Mutating a minibinder against bacterial RadC

The target is the bacterial DNA repair protein RadC: MILDSVRLELVTDHRFEIDMETNYAFGVECAGEIFSKKIGKSNVENVGLICLDSTNRIINYACVAIGSIESVKVSIAEIFKIALLSNSSQIIIAHNHPSGVLEITEADISLTKKIGTIAKIFDIKLIDSLIVNSKEEVLSIRENFFMEEA

The starting minibinder is: SPKLSPELKAKLKRYKKQGGYLTWYGPPENAKPFIAREIEKMKAFGFSDEEIREIAREVERFNAGEANQALVDRMMELVDEILAERNQ

Predicted complex (target, then binder):
Amino acid sequence: MILDSVRLELVTDHRFEIDMETNYAFGVECAGEIFSKKIGKSNVENVGLICLDSTNRIINYACVAIGSIESVKVSIAEIFKIALLSNSSQIIIAHNHPSGVLEITEADISLTKKIGTIAKIFDIKLIDSLIVNSKEEVLSIRENFFMEEA
Amino acid sequence: SPKLSPELKAKLKRYKKQGGYLTWYGPPENAKPFIAREIEKMKAFGFSDEEIREIAREVERFNAGEANQALVDRMMELVDEILAERNQ
Repeated sequence: MILDSVRLELVTDHRFEIDMETNYAFGVECAGEIFSKKIGKSNVENVGLICLDSTNRIINYACVAIGSIESVKVSIAEIFKIALLSNSSQIIIAHNHPSGVLEITEADISLTKKIGTIAKIFDIKLIDSLIVNSKEEVLSIRENFFMEEA
Repeated sequence: SPKLSPELKAKLKRYKKQGGYLTWYGPPENAKPFIAREIEKMKAFGFSDEEIREIAREVERFNAGEANQALVDRMMELVDEILAERNQ
């Protein structure tokens, strides 16, 4: 009987230039700049992922879903495969609204909370979930949670 | 526990509607220049030093959770340092 022995490897898909003052994700504006460039102008909903080390230094970016405006086709497994292989301590996720309307839906909140809960199991912190549009506008779901609790 | 007053919360909502952001993502090393820039934006919008301190404290408490008061204290030291430097 022949049995394959396998290993995991993260492979770079492509490189892109971003005009940022820093390689640290200090806040919404820093992370939002990357997501706006990568998915903000897309005419379909995309989900992006930024992986960070424990000092908020940006490790990499990945597109983890392309697809449906009305159904969440986000593979949670794909998010965490990339985050774990990147040796992430922290992650940021984002999606775009092709309509340009920056509103937080119940589905957005539910997905954010689910990913946050799973991340904690892996000792990874989901530090924010962002919504971006084609006008380089950024909405932070974490700030929405803060405003509701304040 | 302390919360933002309704008036300050309403002012903060207006700031956010105009593209303002509240936040620093935890305690990254070398964040002082970034925090200083965010404070300048808040002052330009019309927040007082006392309002900025109150907002920063509540945001840091929210981000850090109750288990990490040392982090909140460290971030507030940075905020106070920045405000003192800008007022000289």

Every structure and binding outcome here is a prediction from a modelled interface, not a measurement.

1. How would you describe the impact of the binder mutations L22→R, N30→D, E58→D and F62→A on binding? Strongly negative, the prediction says. In the parent sequence, the best design so far, loop residue L22 and third-helix residues E58 and F62 all touch target F146, while N30 grazes target F26. The new design has no reliable placement on RadC. Removing a ring and adding a charge beside a hydrophobic patch could explain this, though their effects cannot be separated.

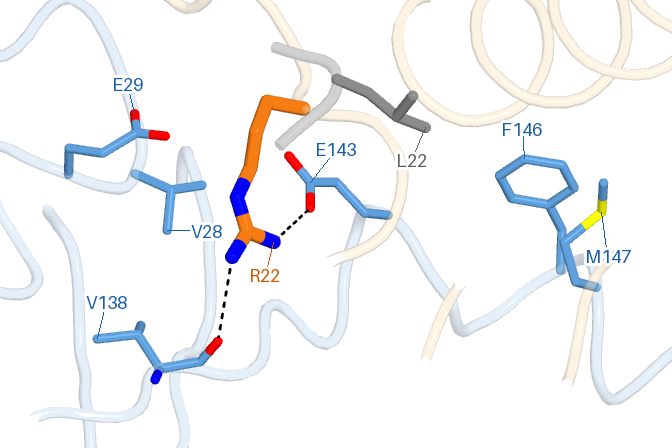
Binder L22→R near target E143, F146 and M147, with the old side chain gray, the new one orange and target residues blue. Dashes in these pictures mark polar contacts in a single prediction; the text goes by what most predictions agree on, which may be fewer bonds.

2. Is binding stronger or weaker with Y25→R and E58→H? Neither; it is predicted to be about equal, so the parent sequence stays. Binder Y25, in the loop, lies against target residues including F26, I92 and I127 and hydrogen-bonds to target F26, N56 and D128. Arginine merely brushes N56, while histidine at 58 keeps the contact with target F146. The contacts do not explain why losing so much costs so little.

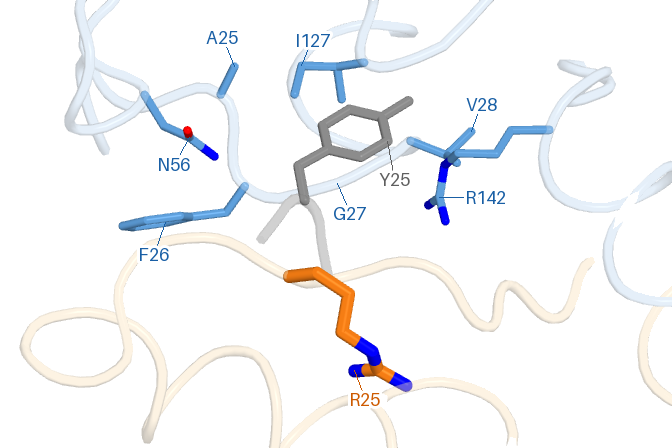
Binder Y25→R beside target F26, N56 and I127.

3. Do T23→F, Y25→F, F34→R and F62→E help or harm binding? They harm predicted binding badly, leaving no trustworthy model of the complex. In the parent sequence, F34 on the second helix covers target F26, G27 and C30, and F62 meets target F145, F146 and E149. Both rings give way to charged groups, which probably suit these largely nonpolar surfaces poorly. The loop mutations also remove hydroxyl groups able to bond with target E143 and D128.

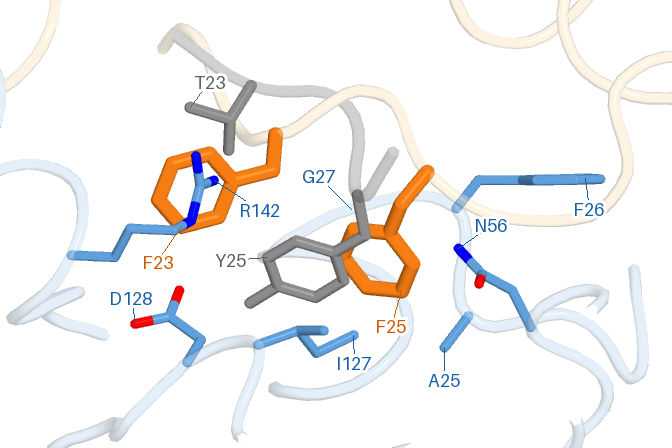
Binder Y25→F and T23→F, overlaid on the parent sequence's pose, near target F26, D128 and R142.

4. In what direction, if any, would L22→V and T23→F move binding? No direction; computed binding stays put. The shorter valine gives up leucine's packing against target E143, F146 and M147 but keeps the backbone hydrogen bond to E143. Binder F23 still rests on target R142 and E143, now bonding to E143 through its backbone. Main-chain bonds need no particular side chain, which may be why the loop tolerates this pair.

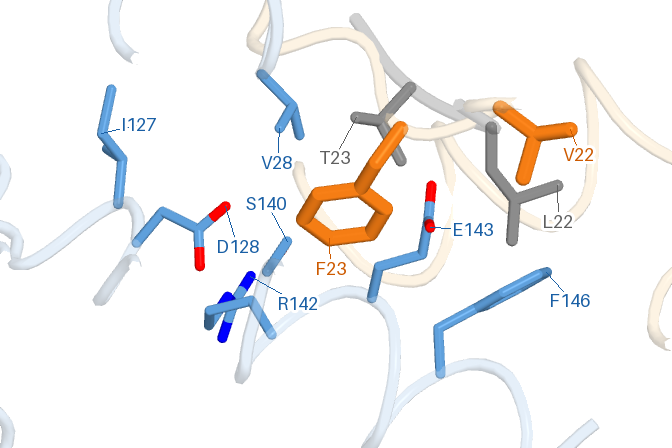
Binder T23→F and L22→V with target R142, E143 and F146.

5. What impact do K16→L, Y25→F, F34→N and R37→K have on binding? A negative one is predicted. On the binder's first helix, L16 still touches target M147 but cannot form lysine's salt bridge with target E143. Binder F25 loses the tyrosine's hydrogen bonds and touches only target G27 and I127. Binder N34 gains a hydrogen bond to the backbone of target F26, and K37 shifts a salt bridge from target E21 to E29, but these apparently fail to compensate.

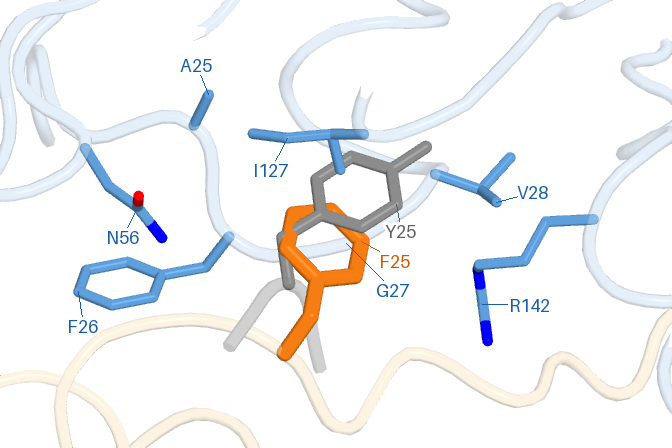
Binder Y25→F among target G27, N56 and I127.

6. Pick the word for binding after Y25→T and E58→W: stronger or weaker? Weaker, as modelled. Binder T25 hydrogen-bonds to target A25, G27 and N56 but packs only against target I127. The bulky W58 spreads across target F146, E149 and A150, while binder L4 loses touch with F146. New contacts need not mean improvement: here they may be worth less than the packing they replace.

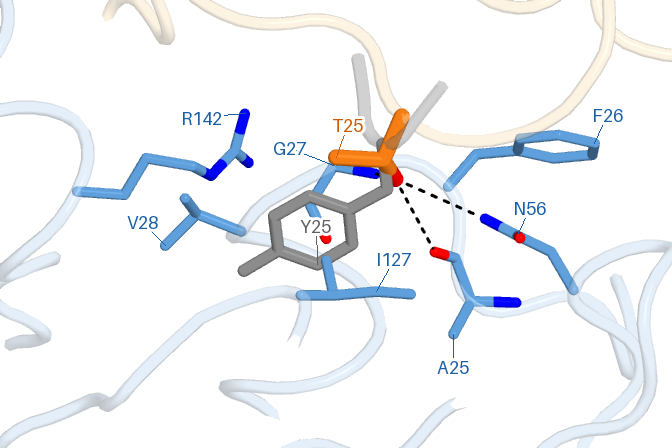
Binder Y25→T alongside target A25, G27, N56 and I127.

7. Plainly, do G20→R, Y25→E, F34→K and F62→E help or harm? They harm, and the predicted loss is large. Binder G20 has no lasting contact to lose, but Y25, F34 and F62 all set aromatic rings against the target. With each replaced by a charged residue, no convincing bound arrangement emerges. As in design 3, the likely cost is lost hydrophobic cover over target F26, F145 and F146.

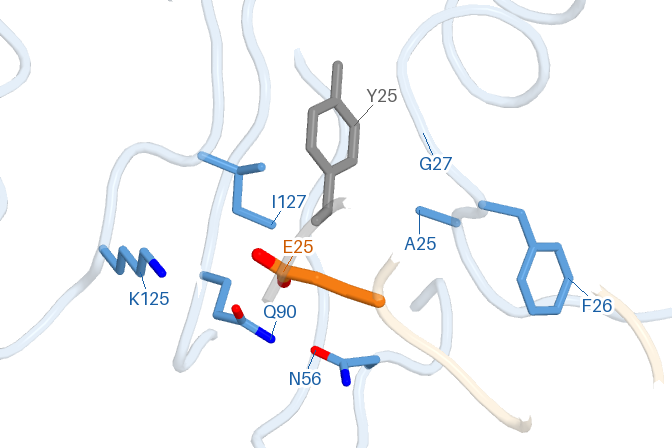
Binder Y25→E near target F26, N56, K125 and I127.

8. Which way, if any, would A31→N and F45→H move binding? Neither way; it is expected to hold level. Both sit on the binder's second helix. Asparagine at 31 touches target F26 as alanine does, and position 45 makes no consistent contact with either side chain. The unchanged contacts fit the unchanged outcome, and neither mutation is kept.

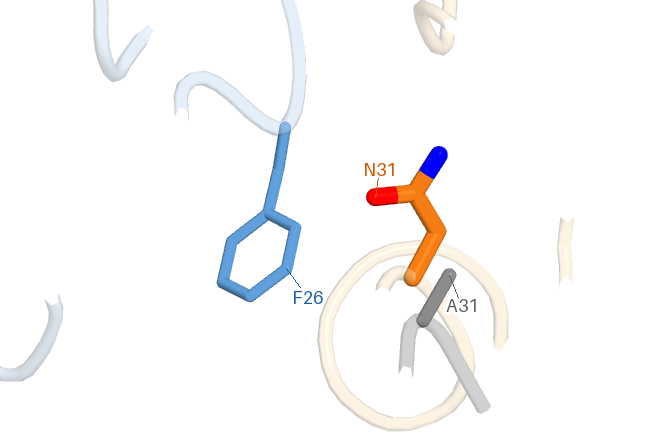
Binder A31→N next to target F26.

9. How would you describe the effect of K16→Y, Y21→F, P28→Y and F34→M? Negative, by prediction. Binder Y21, in the loop, lies on target V28, E29 and V138 and hydrogen-bonds to the V138 backbone, whereas F21 only skims target E143. Binder Y16 touches E143 without a salt bridge, M34 retains only target F26, and position 28 stays clear of the target. Binder L4 and K9 lose contacts too, so the damage may be spread over several sites.

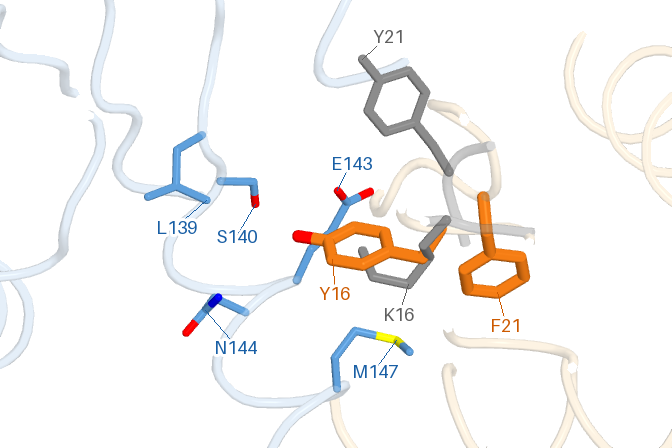
Binder Y21→F and K16→Y near target E143 and M147, with the old binder overlaid on the new pose.

10. Stronger or weaker: what do T23→F, Y25→F, F34→V and M42→L make of binding? Neither; the prediction is about equal. Both new loop phenylalanines make only glancing contact. Binder V34 still meets target F26, L42 has no stable partner, and F62 adds a contact with target R142. The contacts do not clearly account for the tie, but it shows that Y25→F, also present in design 5, need not bring a predicted loss.

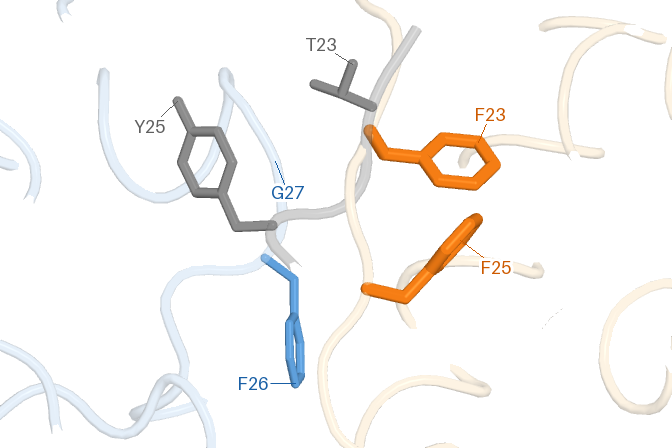
Binder Y25→F and T23→F by target F26 and G27, with the old binder superimposed on the new pose.

11. Would L22→P and N63→Y help or harm? Neither, really, in the computed result. Proline has no backbone NH to donate, and position 22 loses its hydrogen bond to target E143 while still touching it. On the third helix, Y63 stays against target R142 and bonds to its backbone. Binder T23 now reaches target F146, and the backbone of binder W24 bonds to R142, perhaps offsetting the losses.

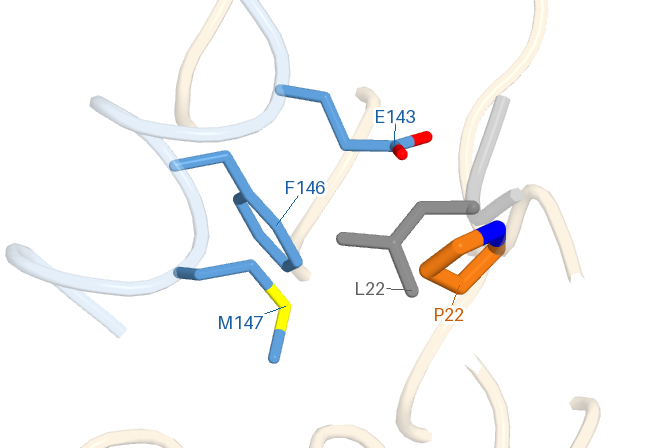
Binder L22→P facing target E143, F146 and M147.

12. In what direction do Y21→M and L22→A shift binding? None; modelled binding stays about where it is. Binder M21 touches target G27 and E29 but lacks the tyrosine's bond to target V138, and A22 keeps only the backbone bond to target E143. Binder T23 and W24 gain the same contacts as in design 11, suggesting that neighbours in the loop can make up for a smaller residue at 22.

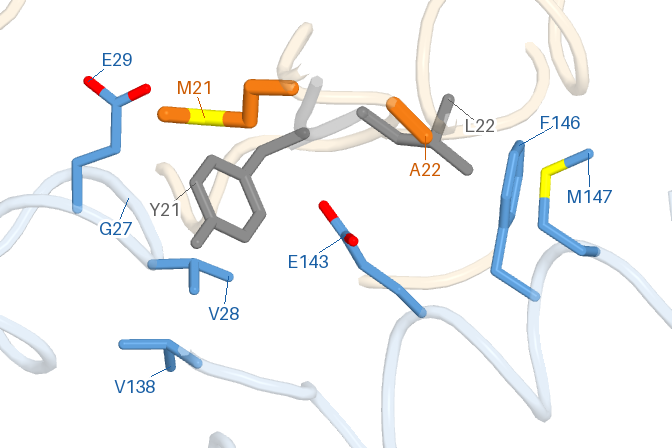
Binder Y21→M and L22→A with target G27, E29, V138 and E143.

13. What is the impact of N30→P, F34→V, M42→L and N63→Q on binding? Positive, the prediction says, and this design becomes the parent sequence. Early in the second helix, P30 settles against target F26, which asparagine only grazes, and V34 also touches that ring. Binder Q63 preserves the hydrogen bond to target R142, and L42 remains out of contact. Proline's nonpolar ring suits an aromatic face and may steady the start of the helix, but no mutation here can claim the gain alone.

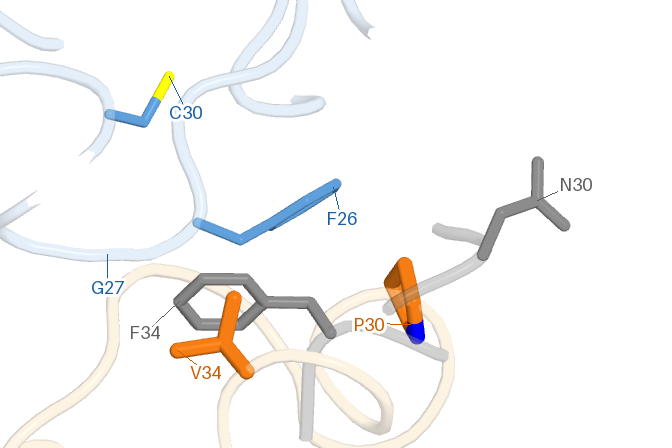
Binder F34→V and N30→P around target F26, G27 and C30.

14. Is the design with K13→E and F62→E a stronger or weaker binder? Far weaker, by prediction, with no dependable docked structure. In the parent sequence, K13 on the first helix scarcely reaches target M147, whereas F62 nestles among target R142, F145, F146 and E149. The mutation at 62 is therefore the likelier cause, since it removes aromatic packing and would put a negative charge near target E149.

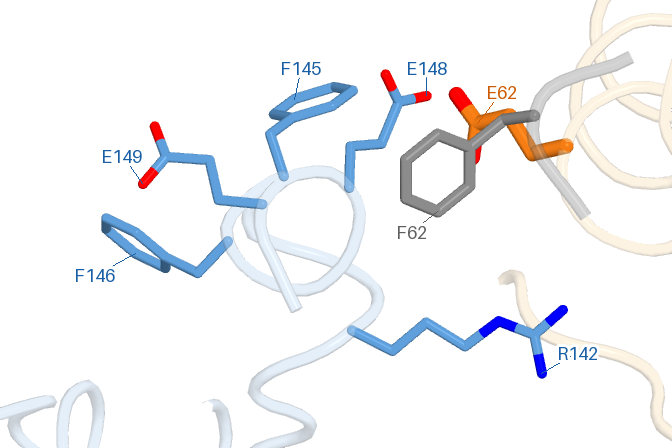
Binder F62→E amid target R142, F145, F146 and E149.

15. Does pairing T23→Y with Y25→K help or harm? It harms computed binding severely. Binder T23 holds target E143 through backbone and side-chain hydrogen bonds, while Y23 touches only target G27. Binder K25 loses the tyrosine's whole network and sits near target K125, another positive charge. Since design 2 tolerates arginine at 25, charge alone is a doubtful explanation; repulsion combined with the lost hold on E143 is more plausible.

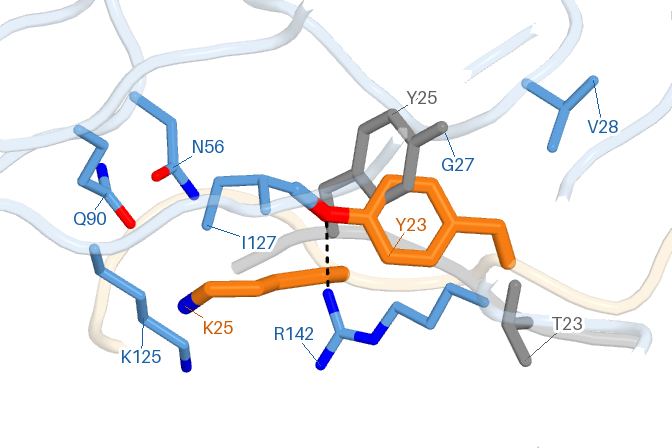
Binder Y25→K and T23→Y near target G27, K125 and I127.

16. Where would Y25→L, G26→S, K41→H and F62→M move binding? Sharply downward, as predicted. The loop changes partners: L25 moves to target R142 and E143, S26 bonds to target G27 and R142, and binder T23 lets go of E143. On the second helix, H41 lacks lysine's salt bridge to target E29. Binder M62 keeps target F146 and E149 but misses R142 and F145. These losses probably add up, so methionine alone cannot be blamed.

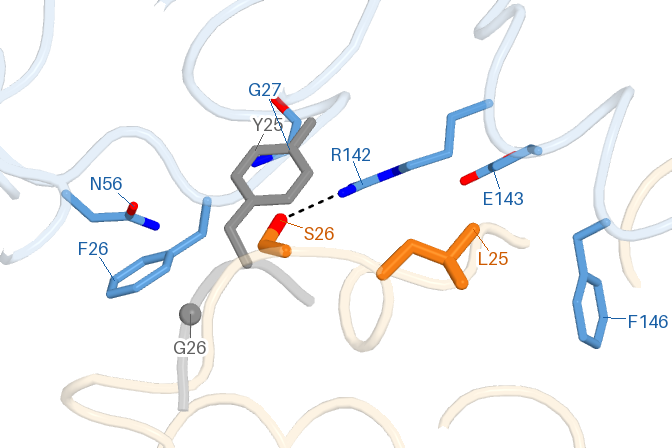
Binder Y25→L and G26→S near target G27, R142 and E143, with the old binder placed on the new pose.

17. How would you describe the impact of L12→H, Y21→L, L22→V and F62→A? Heavily negative in the prediction, which finds no credible binding position. Histidine makes a first-helix contact with target M147 more polar, and leucine lacks the ring and hydroxyl that binder Y21 offers near target V28 and V138. Designs 4 and 12 tolerate mutations at 21 or 22, so suspicion falls more on the removal of F62, shared with design 1.

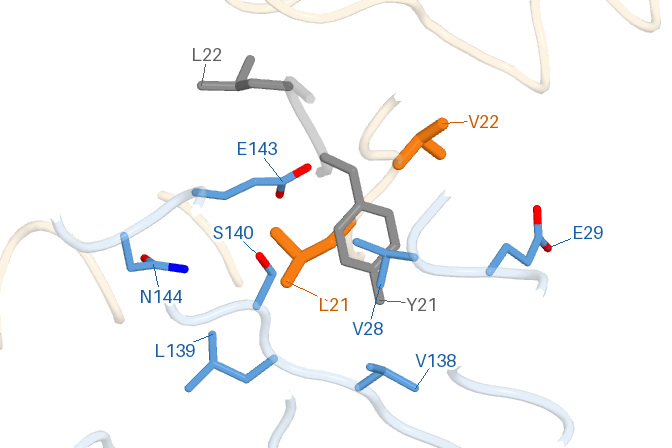
Binder Y21→L and L22→V beside target V28, E29, V138 and E143.

18. Pick the word for binding with L22→I and E60→M: stronger or weaker? Stronger, as modelled, and both mutations are kept. Binder I22 matches leucine's backbone bond to target E143 and its contact with target F146. Position 60, on the third helix, has no regular contact before or after. Isoleucine's branching might stiffen the loop, or removing an acid might suit this acidic region of the target, but the contacts leave the gain unexplained.

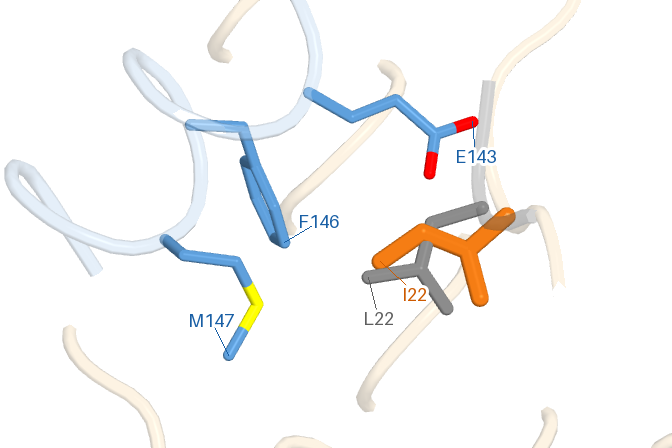
Binder L22→I with target E143, F146 and M147.

Design 18 is the best overall and is predicted to bind far better than the start. It carries L22→I, N30→P, F34→V, M42→L, E60→M and N63→Q.

Its sequence is: SPKLSPELKAKLKRYKKQGGYITWYGPPEPAKPVIAREIEKLKAFGFSDEEIREIAREVMRFQAGEANQALVDRMMELVDEILAERNQ

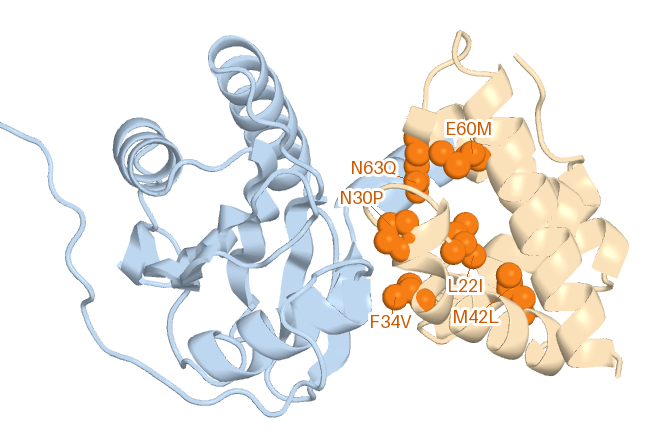
The whole final complex, with the target pale blue, the binder pale orange and side chains that differ from the start as orange spheres.

The predictions most consistently favor phenylalanine at binder position 62, against target F145 and F146. Every design that replaces it fares far worse, although each has other mutations too. Nearby, they favor an amide at 63 to hydrogen-bond with target R142, and isoleucine at 22, where smaller residues are also tolerated. Around target F26, they favor compact nonpolar residues: binder P30, A31 and V34.

The best design also keeps binder Y21 bonded to target V138, T23 bonded to target E143, Y25 spanning target F26, I127 and D128, and the salt bridges from binder K16 and K41 to target E143 and E29. The loop side chains can sometimes be exchanged without a predicted loss, but no design that changes 21, 23 or 25 improves. The predictions favor leaving these in place, and avoiding charged residues at 34 and small or acidic ones at 62.